Designing a nanobody against the UPF0235 protein GX630_07605

The target was GX630_07605, a small UPF0235 family protein from Actinomycetota. Its site consisted mainly of two helices and their neighbouring loops, where hydrophobic side chains lay among several positively charged ones.

Target sequence: MASRKTRRATLSGDDQSPGQAEIGPAIRVGTDALLVGVRVSPSARRTVLRGLYGDRLKVAVSAPPEDNRANQALTEVLAGWLGLRREDVRIEAGHASRDKVVAFAGISEAQLRSKLARLLEADRR

Starting nanobody: QVQLQESGGGLVQPGGSLRLSCAASGDISGVVNMGWYRQSPGKQRELVATIFDDGSTNHVYSVKGRFTISRENAKNAWYLQMNSLKPEDTGVYYCHANSLRYGISWGQGTQVTVSS

Folding the sequences together gives this model.
């Protein structure tokens, strides 16, 4: 039995990514898009990145929660921050919930992971 | 606040080139990306290209290979080199900056007209 295995196993959670040093939410590969969990706080004073909530991205939006307004504000701000078109960001699940799944198209997993990490680092100041 | 000023628009023949410039002033410390949108007559404003603080870029499919966004950090400026221009590229071009602190800022727009 290899004595090094227990230490290496505790250090490596993702063999595909060098992103062990990068902060960020979990990213899942869907059929035609990348999926990220997002915790949303509607009716904030301004739209702002709040960091992480567990393995989810935490975002405050100034739009009210009713109907589709908070969802539209969320997809628009994420598209802007990531430099994607509006149609490349959509709510995949959780339309009526604070806990949403957001789908991202037109971007590779490595690019999305890197851009989210950089947004989270810029926000810490 | 972030304040933006575009320049470099004009009238050009199909196949020609233009270079747009955008200068930023104010508090740019929270800006995470910047770039260009355009608005053709009767249409919504659409993304053209983005450059990020790490230097990576994204161009929409319709301009890929023809337009190139770049940044000059020392001048707080970014540029859109537009080559092989087509009549469909006609519109008002707006530079923008996305700030985590102040949201999106827009320039006033510069007209690009591609016509014989």
């Amino acid at each position: 039995m290899a004595s090094r295995k227990t230490r290496r196993a505790t250090l490596s959670g993702d063999d595909q990514s060098p992103g062990q040093a990068e902060i960020g939410p979990a990213i899942r590969v869907g059929t035609d898009a990348l999926l990220v969990g997002v915790r949303v706080s509607p009716s904030a004073r301004r739209t702002v990145l709040r960091g992480l909530y567990g393995d989810r991205l935490k975002v405050a939006v100034s739009a009210p929660p009713e109907d589709n307004r908070a969802n539209q504000a969320l997809t628009e701000v994420l598209a802007g921050w990531l430099g994607l078109r509006r149609e490349d960001v959509r709510i995949e699940a959780g339309h009526a919930s604070r806990d949403k799944v957001v789908a991202f198209a037109g971007i590779s997993e490595a690019q999305l992971r890197s851009k989210l990490a950089r947004l989270l680092e810029a926000d810490r100041r | 606040q972030v304040q933006l000023q575009e320049s470099g628009g004009g009238l050009v023949q199909p196949g020609g080139s233009l270079r747009l410039s955008c200068a930023a002033s104010g508090d740019i410390s929270g800006v995470v990306n910047m770039g260009w949108y355009r608005q053709s007559p009767g249409k919504q404003r659409e993304l053209v290209a983005t450059i990020f603080d790490d230097g990576s870029t994204n161009h929409v499919y319709s301009v890929k290979g023809r337009f190139t966004i770049s940044r000059e950090n020392a001048k707080n400026a970014w540029y859109l080199q537009m080559n092989s221009l087509k009549p469909e590229d006609t519109g008002v071009y707006y530079c923008h900056a996305n700030s985590l602190r102040y949201g999106i800022s827009w320039g006033q727009g510069t007209q690009v007209t591609v016509s014989s």

All structures and binding outcomes here were predicted by computer, and none was measured. Residues were numbered sequentially along each chain, without an antibody numbering scheme.

In the starting model, the nanobody's Asn33 in CDR1 hydrogen-bonded to the backbone of target Gly80 and Trp81. CDR2 lay against target Leu82, Gly83, Lys115 and Arg118, while Leu100 in CDR3 rested between the helices. Framework residues Gln44 and Leu47 met target Arg86 and Leu84, respectively.

The first variant had leucine in place of Phe52 in CDR2 and glycine in place of Ser99 in CDR3. The pair was predicted to be strongly deleterious. Phe52 had rested on target Leu82, Gly83 and Lys115, while Ser99 only grazed target Trp81. No reliable complex emerged, perhaps because leucine covered less surface, or because glycine loosened the loop.

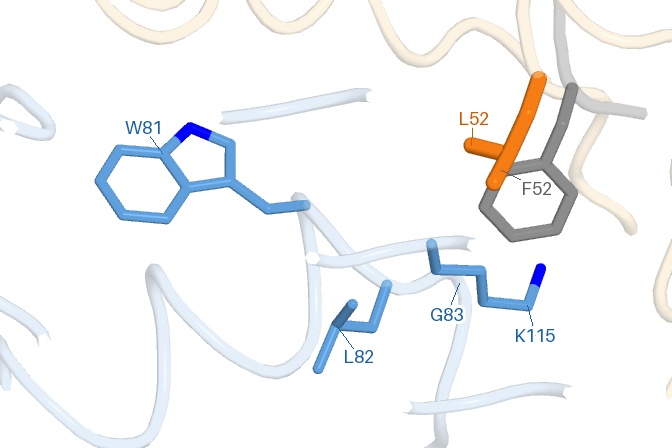
Leucine in place of Phe52 near target Trp81, Leu82, Gly83 and Lys115, with the old side chain gray, the new one orange and target residues blue. Throughout, dashed lines are the polar contacts of just the one model drawn; some don't hold up in repeat predictions, and the text doesn't count them.

Serine in place of Asp54 and threonine in place of Asn58, both in CDR2, were together predicted to be highly deleterious. Asp54 had formed a salt bridge with target Arg118, and Asn58 a hydrogen bond to the backbone of target Gly83. The variant could not be placed with confidence. Losing a negative charge may have mattered, but the two effects were inseparable.

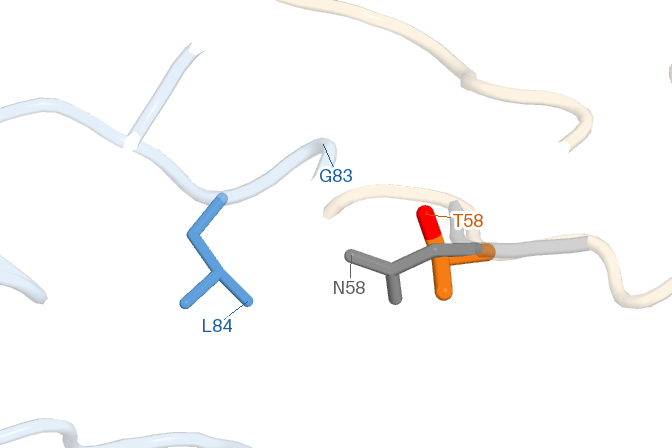
Threonine in place of Asn58, overlaid on the earlier pose beside target Gly83 and Leu84.

Threonine in place of Ser99 was predicted to be beneficial. Where serine had only brushed target Trp81, the threonine's backbone hydrogen-bonded to it. The nanobody's Arg101 also gained a salt bridge with target Asp123 and a hydrogen bond to its backbone. Threonine's branched side chain restricts backbone motion and may have steadied CDR3. This became the best design so far.

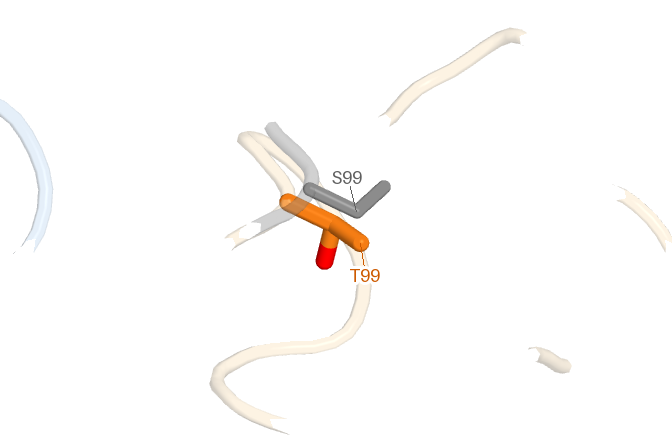
Threonine in place of Ser99, with no target residue near enough to be drawn.

Next came histidine in place of Asn98 in CDR3, a mutation predicted to be strongly deleterious. Asparagine had sat against target Gly80 and hydrogen-bonded to its backbone. Histidine touched target Gly80 and Trp81 without making that bond, and the backbone of nanobody Arg101 lost its bond to target Arg46. A well-placed amide apparently suited this spot better than a ring.

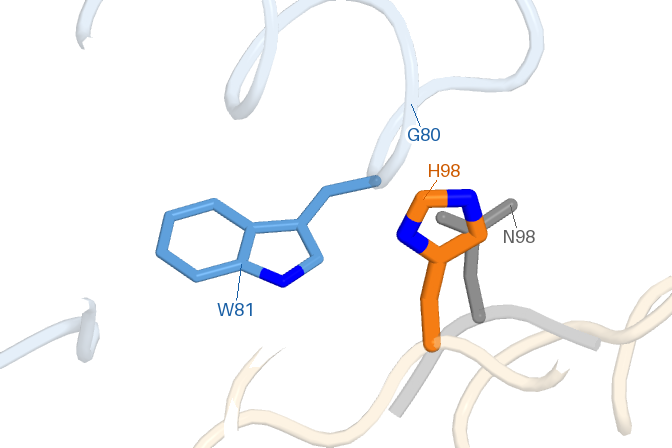
Histidine in place of Asn98, beside target Gly80 and Trp81.

Glutamate in place of Asn58, combined with alanine in place of Gly103 in CDR3, was predicted to be beneficial. Position 58 traded its bond to the backbone of target Gly83 for a salt bridge with target Lys115, while position 103 made no lasting contact before or after. Elsewhere in CDR2, Phe52 shifted from target Lys115 to Arg118, Asp53 moved its salt bridge from target Arg118 to Arg125, and Asp54 stopped packing against target Arg118. The new charge pair offered a plausible explanation, although alanine could also have stiffened CDR3. Both mutations joined Thr99 in the best design so far.

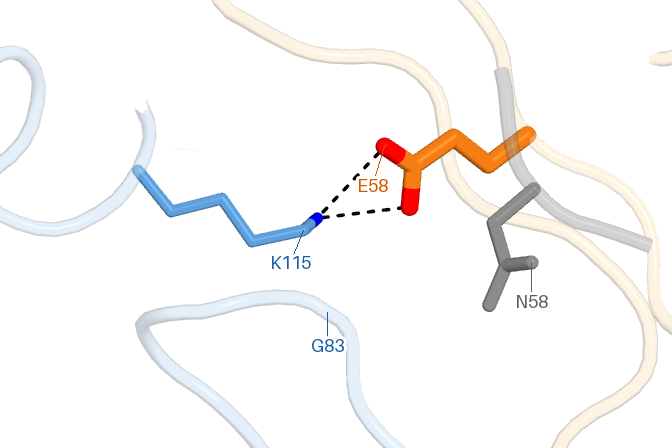
Glutamate in place of Asn58, with target Gly83 and Lys115.

With tyrosine in place of Phe52, the effect was predicted to be severely deleterious. The phenyl ring had lain on target Leu82, Gly83 and Arg118, and the variant yielded no dependable pose. Tyrosine adds only a hydroxyl, suggesting that extra length or polarity was poorly tolerated here.

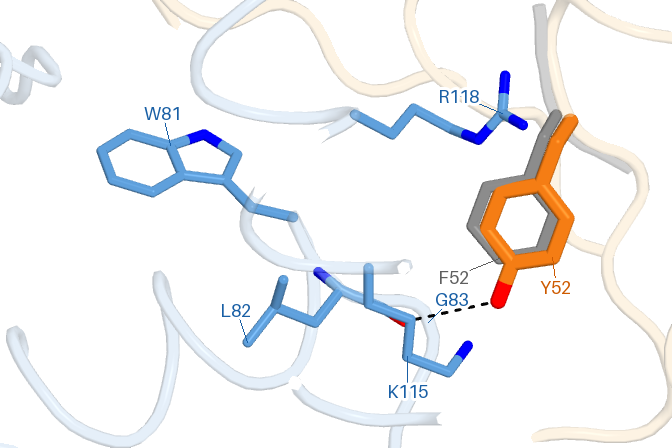
Tyrosine in place of Phe52, among target Leu82, Gly83, Lys115 and Arg118.

A CDR3 variant carried glutamine in place of Asn98 and histidine in place of Arg101, and the combination was predicted to be strongly deleterious. In the best design so far, Asn98 rested on target Gly80, while Arg101 only skimmed target Arg46, Thr47, Val48 and Asp123. The variant's placement was uncertain. Glutamine's extra methylene may have displaced the amide, but neither mutation was isolated.

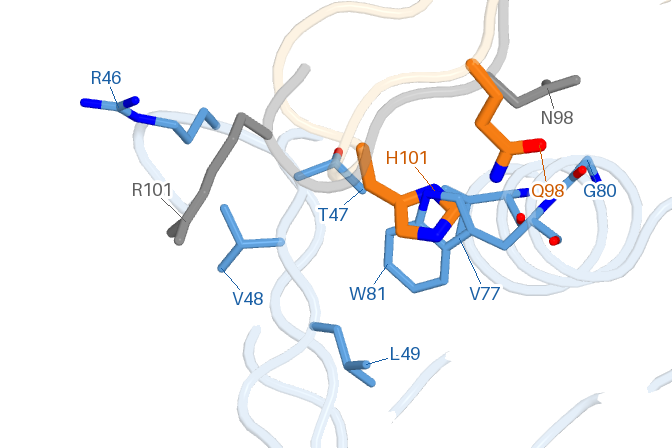
Glutamine in place of Asn98 and histidine in place of Arg101, overlaid on the earlier pose near target Arg46, Thr47, Gly80 and Trp81.

Leucine in place of Thr99 was predicted to be highly deleterious. Threonine had bonded to target Trp81 through its backbone, and leucine gave no trustworthy complex. Leucine is larger, lacks a hydroxyl and branches farther from the backbone, so it may have favored a different loop shape.

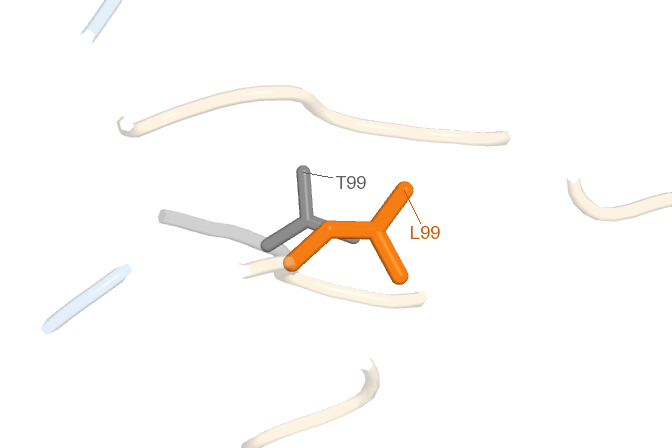
Leucine in place of Thr99, overlaid on the earlier pose, with no target residue near enough to be drawn.

One position along CDR3, histidine in place of Leu100 was predicted to be strongly deleterious. Leucine had nestled among target Leu49, Trp81, Leu119, Ala122 and Asp123. No convincing pose remained, probably because a flat, polar ring matched this largely hydrophobic patch poorly.

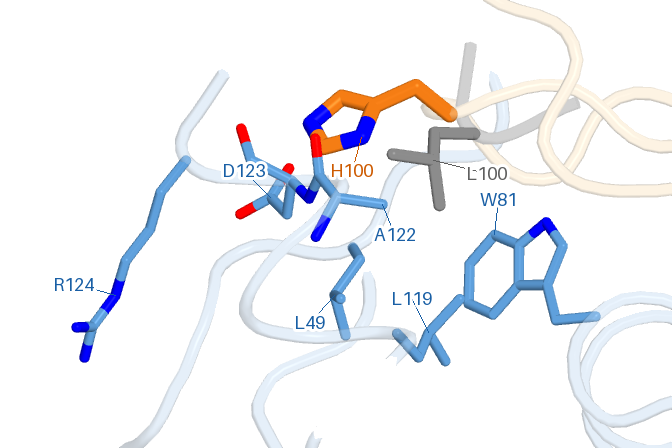
Histidine in place of Leu100, overlaid on the earlier pose among target Leu49, Trp81, Leu119, Ala122 and Asp123.

Glutamine in place of both Asn98 and Arg101 was predicted to be severely deleterious. The original residues had supplied packing on target Gly80 and glancing contacts around target Arg46, respectively, and the new ones could not be reliably located. Two variants sharing Gln98 had now fared alike, which cast suspicion on it, but both had also lost Arg101.

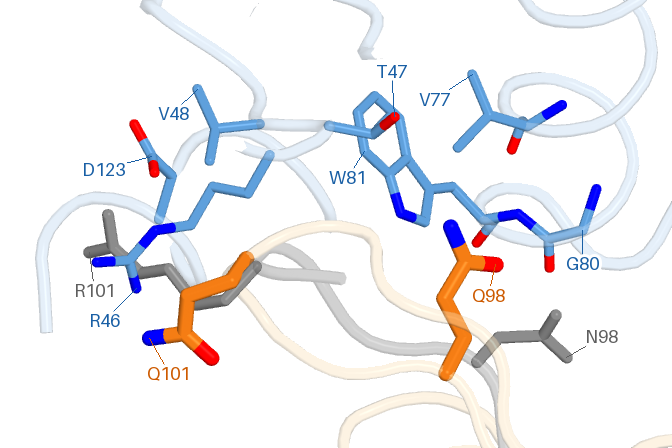
Glutamine in place of Asn98 and Arg101, overlaid on the earlier pose near target Arg46, Gly80, Trp81 and Asp123.

Another variant put tyrosine in place of both Phe52 and Asn98, a change predicted to be strongly deleterious. Tyr52 lay on target Leu82 and Arg118 and hydrogen-bonded to target Lys115 and the backbone of Leu82. Tyr98 reached beyond target Gly80 to Val77 and Trp81. However, nanobody Val60 lost its packing on target Arg85, as did nanobody Leu100 on target Trp81. The larger side chains may have gained local contacts at the expense of overall fit.

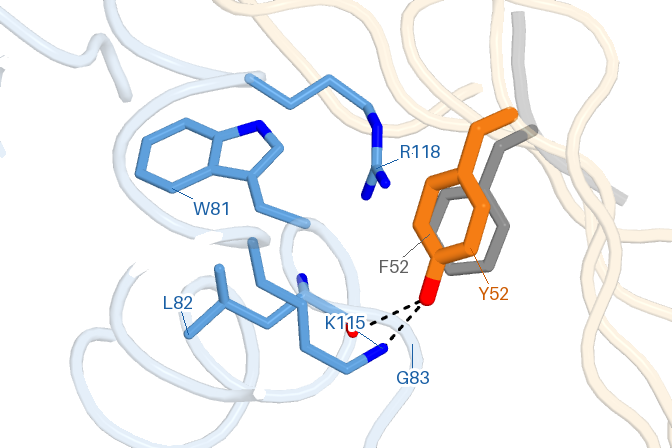
Tyrosine in place of Phe52, with target Trp81, Leu82, Lys115 and Arg118.

Tyrosine in place of Leu100 with phenylalanine in place of Arg101 was predicted to be highly deleterious. Leu100 had filled the patch around target Trp81 and Leu119, whereas Arg101 made only light contact. No reliable arrangement was found. As with histidine, a ring at position 100 may have had an unsuitable shape, though the second mutation could have contributed.

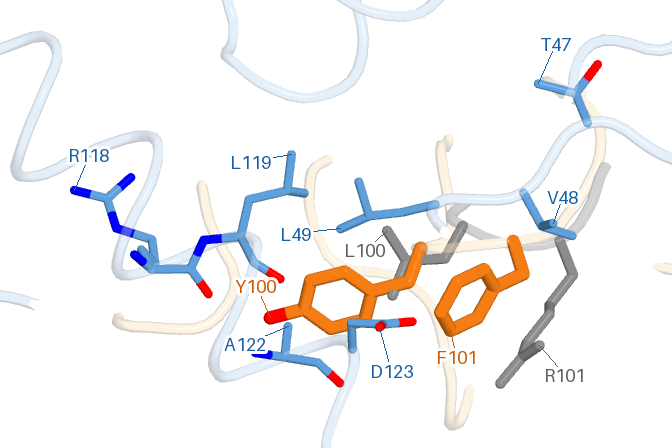
Tyrosine in place of Leu100 and phenylalanine in place of Arg101, overlaid on the earlier pose near target Leu49, Leu119, Ala122 and Asp123.

In CDR2, asparagine in place of Thr50 was predicted to be strongly deleterious. Threonine had pressed against target Gly83, and the variant had no well-defined pose. Glycine allows a close approach to the backbone, which may have suited compact threonine better than a longer, more polar amide.

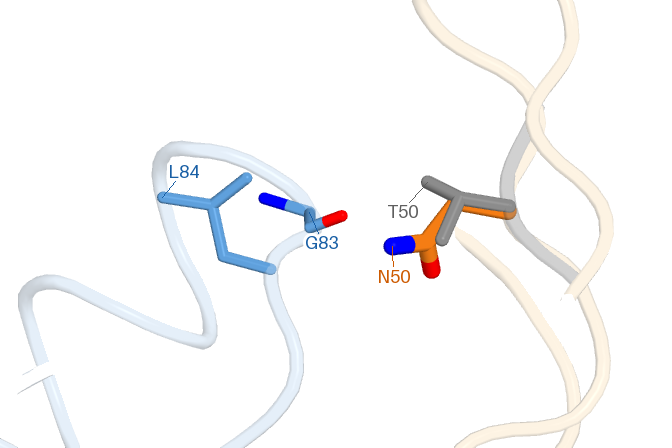
Asparagine in place of Thr50, overlaid on the earlier pose beside target Gly83 and Leu84.

Putting leucine in place of Asp53 was predicted to be severely deleterious. Aspartate had formed a salt bridge with target Arg125, which leucine cannot do, and no credible complex was obtained. Negative charge therefore seemed important beside this basic part of the target.

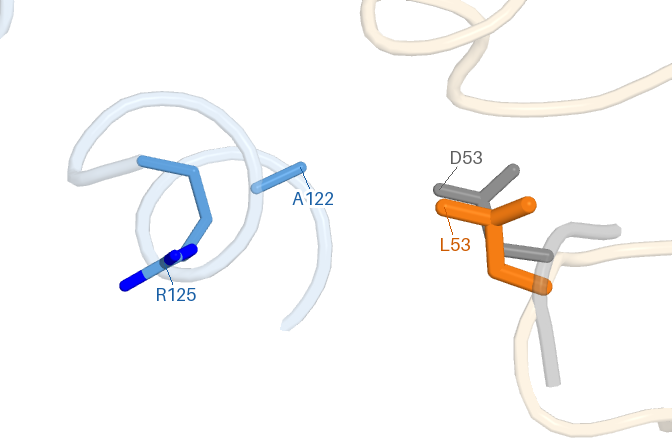
Leucine in place of Asp53, near target Ala122 and Arg125.

Leucine in place of Phe52 was then paired with arginine in place of Ser56, also in CDR2, and this was predicted to be highly deleterious. Phe52 had lain against target Leu82, Gly83 and Arg118, and Ser56 had just reached that same arginine. The new pose was unreliable. Loss of the ring, repulsion between arginines, or both could have been responsible.

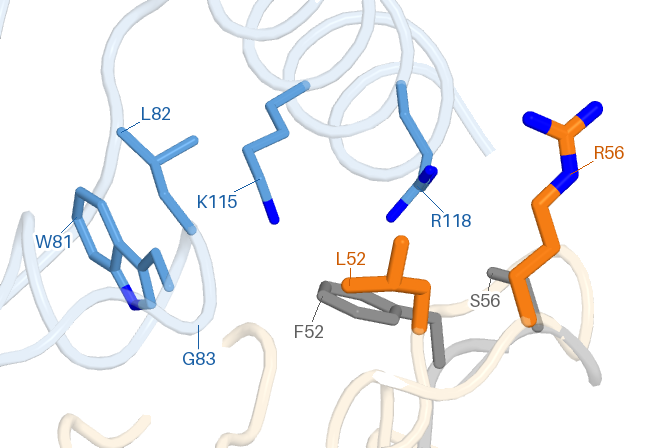
Leucine in place of Phe52 and arginine in place of Ser56, overlaid on the earlier pose near target Leu82, Gly83, Lys115 and Arg118.

Proline in place of Tyr102 in CDR3 was predicted to be beneficial. Tyrosine had hardly reached target Thr47, whereas proline sat against target Arg46. Because proline's ring constrains the backbone, it may have helped hold the loop in shape while adding that contact. The mutation was kept.

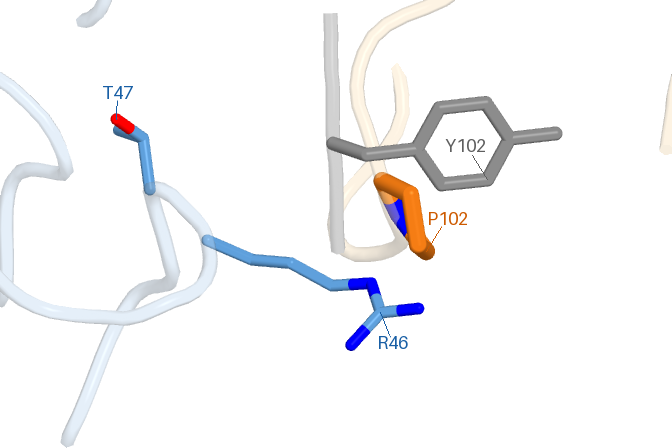
Proline in place of Tyr102, beside target Arg46 and Thr47.

The best design overall thus carried Glu58, Thr99, Pro102 and Ala103. It was predicted to bind far better than the starting nanobody, and its interface was modelled with confidence.

Final nanobody: QVQLQESGGGLVQPGGSLRLSCAASGDISGVVNMGWYRQSPGKQRELVATIFDDGSTEHVYSVKGRFTISRENAKNAWYLQMNSLKPEDTGVYYCHANTLRPAISWGQGTQVTVSS

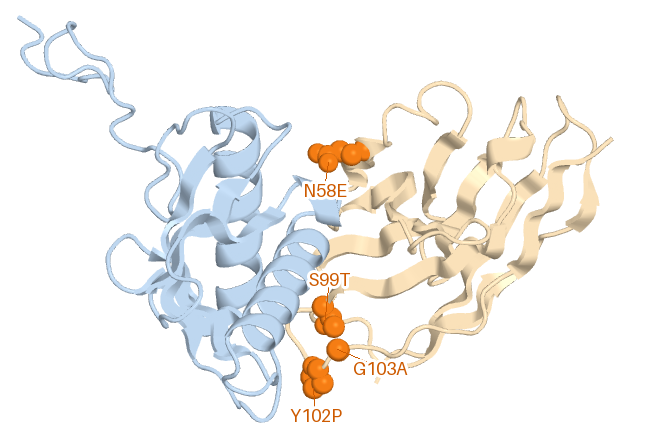
The final complex, with the target pale blue, the nanobody pale orange and the side chains that differ from the start as orange spheres.

The predictions favored a binder with two closely fitted hydrophobic residues: Phe52 against target Leu82, Gly83 and Arg118, and Leu100 against target Leu49, Trp81, Ala122 and Asp123. They favored compact side chains along the target backbone from Gly80 to Gly83, with the nanobody's Asn33 and Asn98 supplying hydrogen bonds and its Thr50 close packing. In CDR2 they favored acids, with Asp53 facing target Arg125 and Glu58 facing target Lys115, although Glu58 was never tested apart from Ala103. In CDR3 they favored Thr99 and Pro102, plausibly for restraining the loop.

The changes to avoid, on these predictions, were tyrosine at 52, a ring at 98 or 100, a longer side chain at 50 or 99, and loss of the negative charge at 53.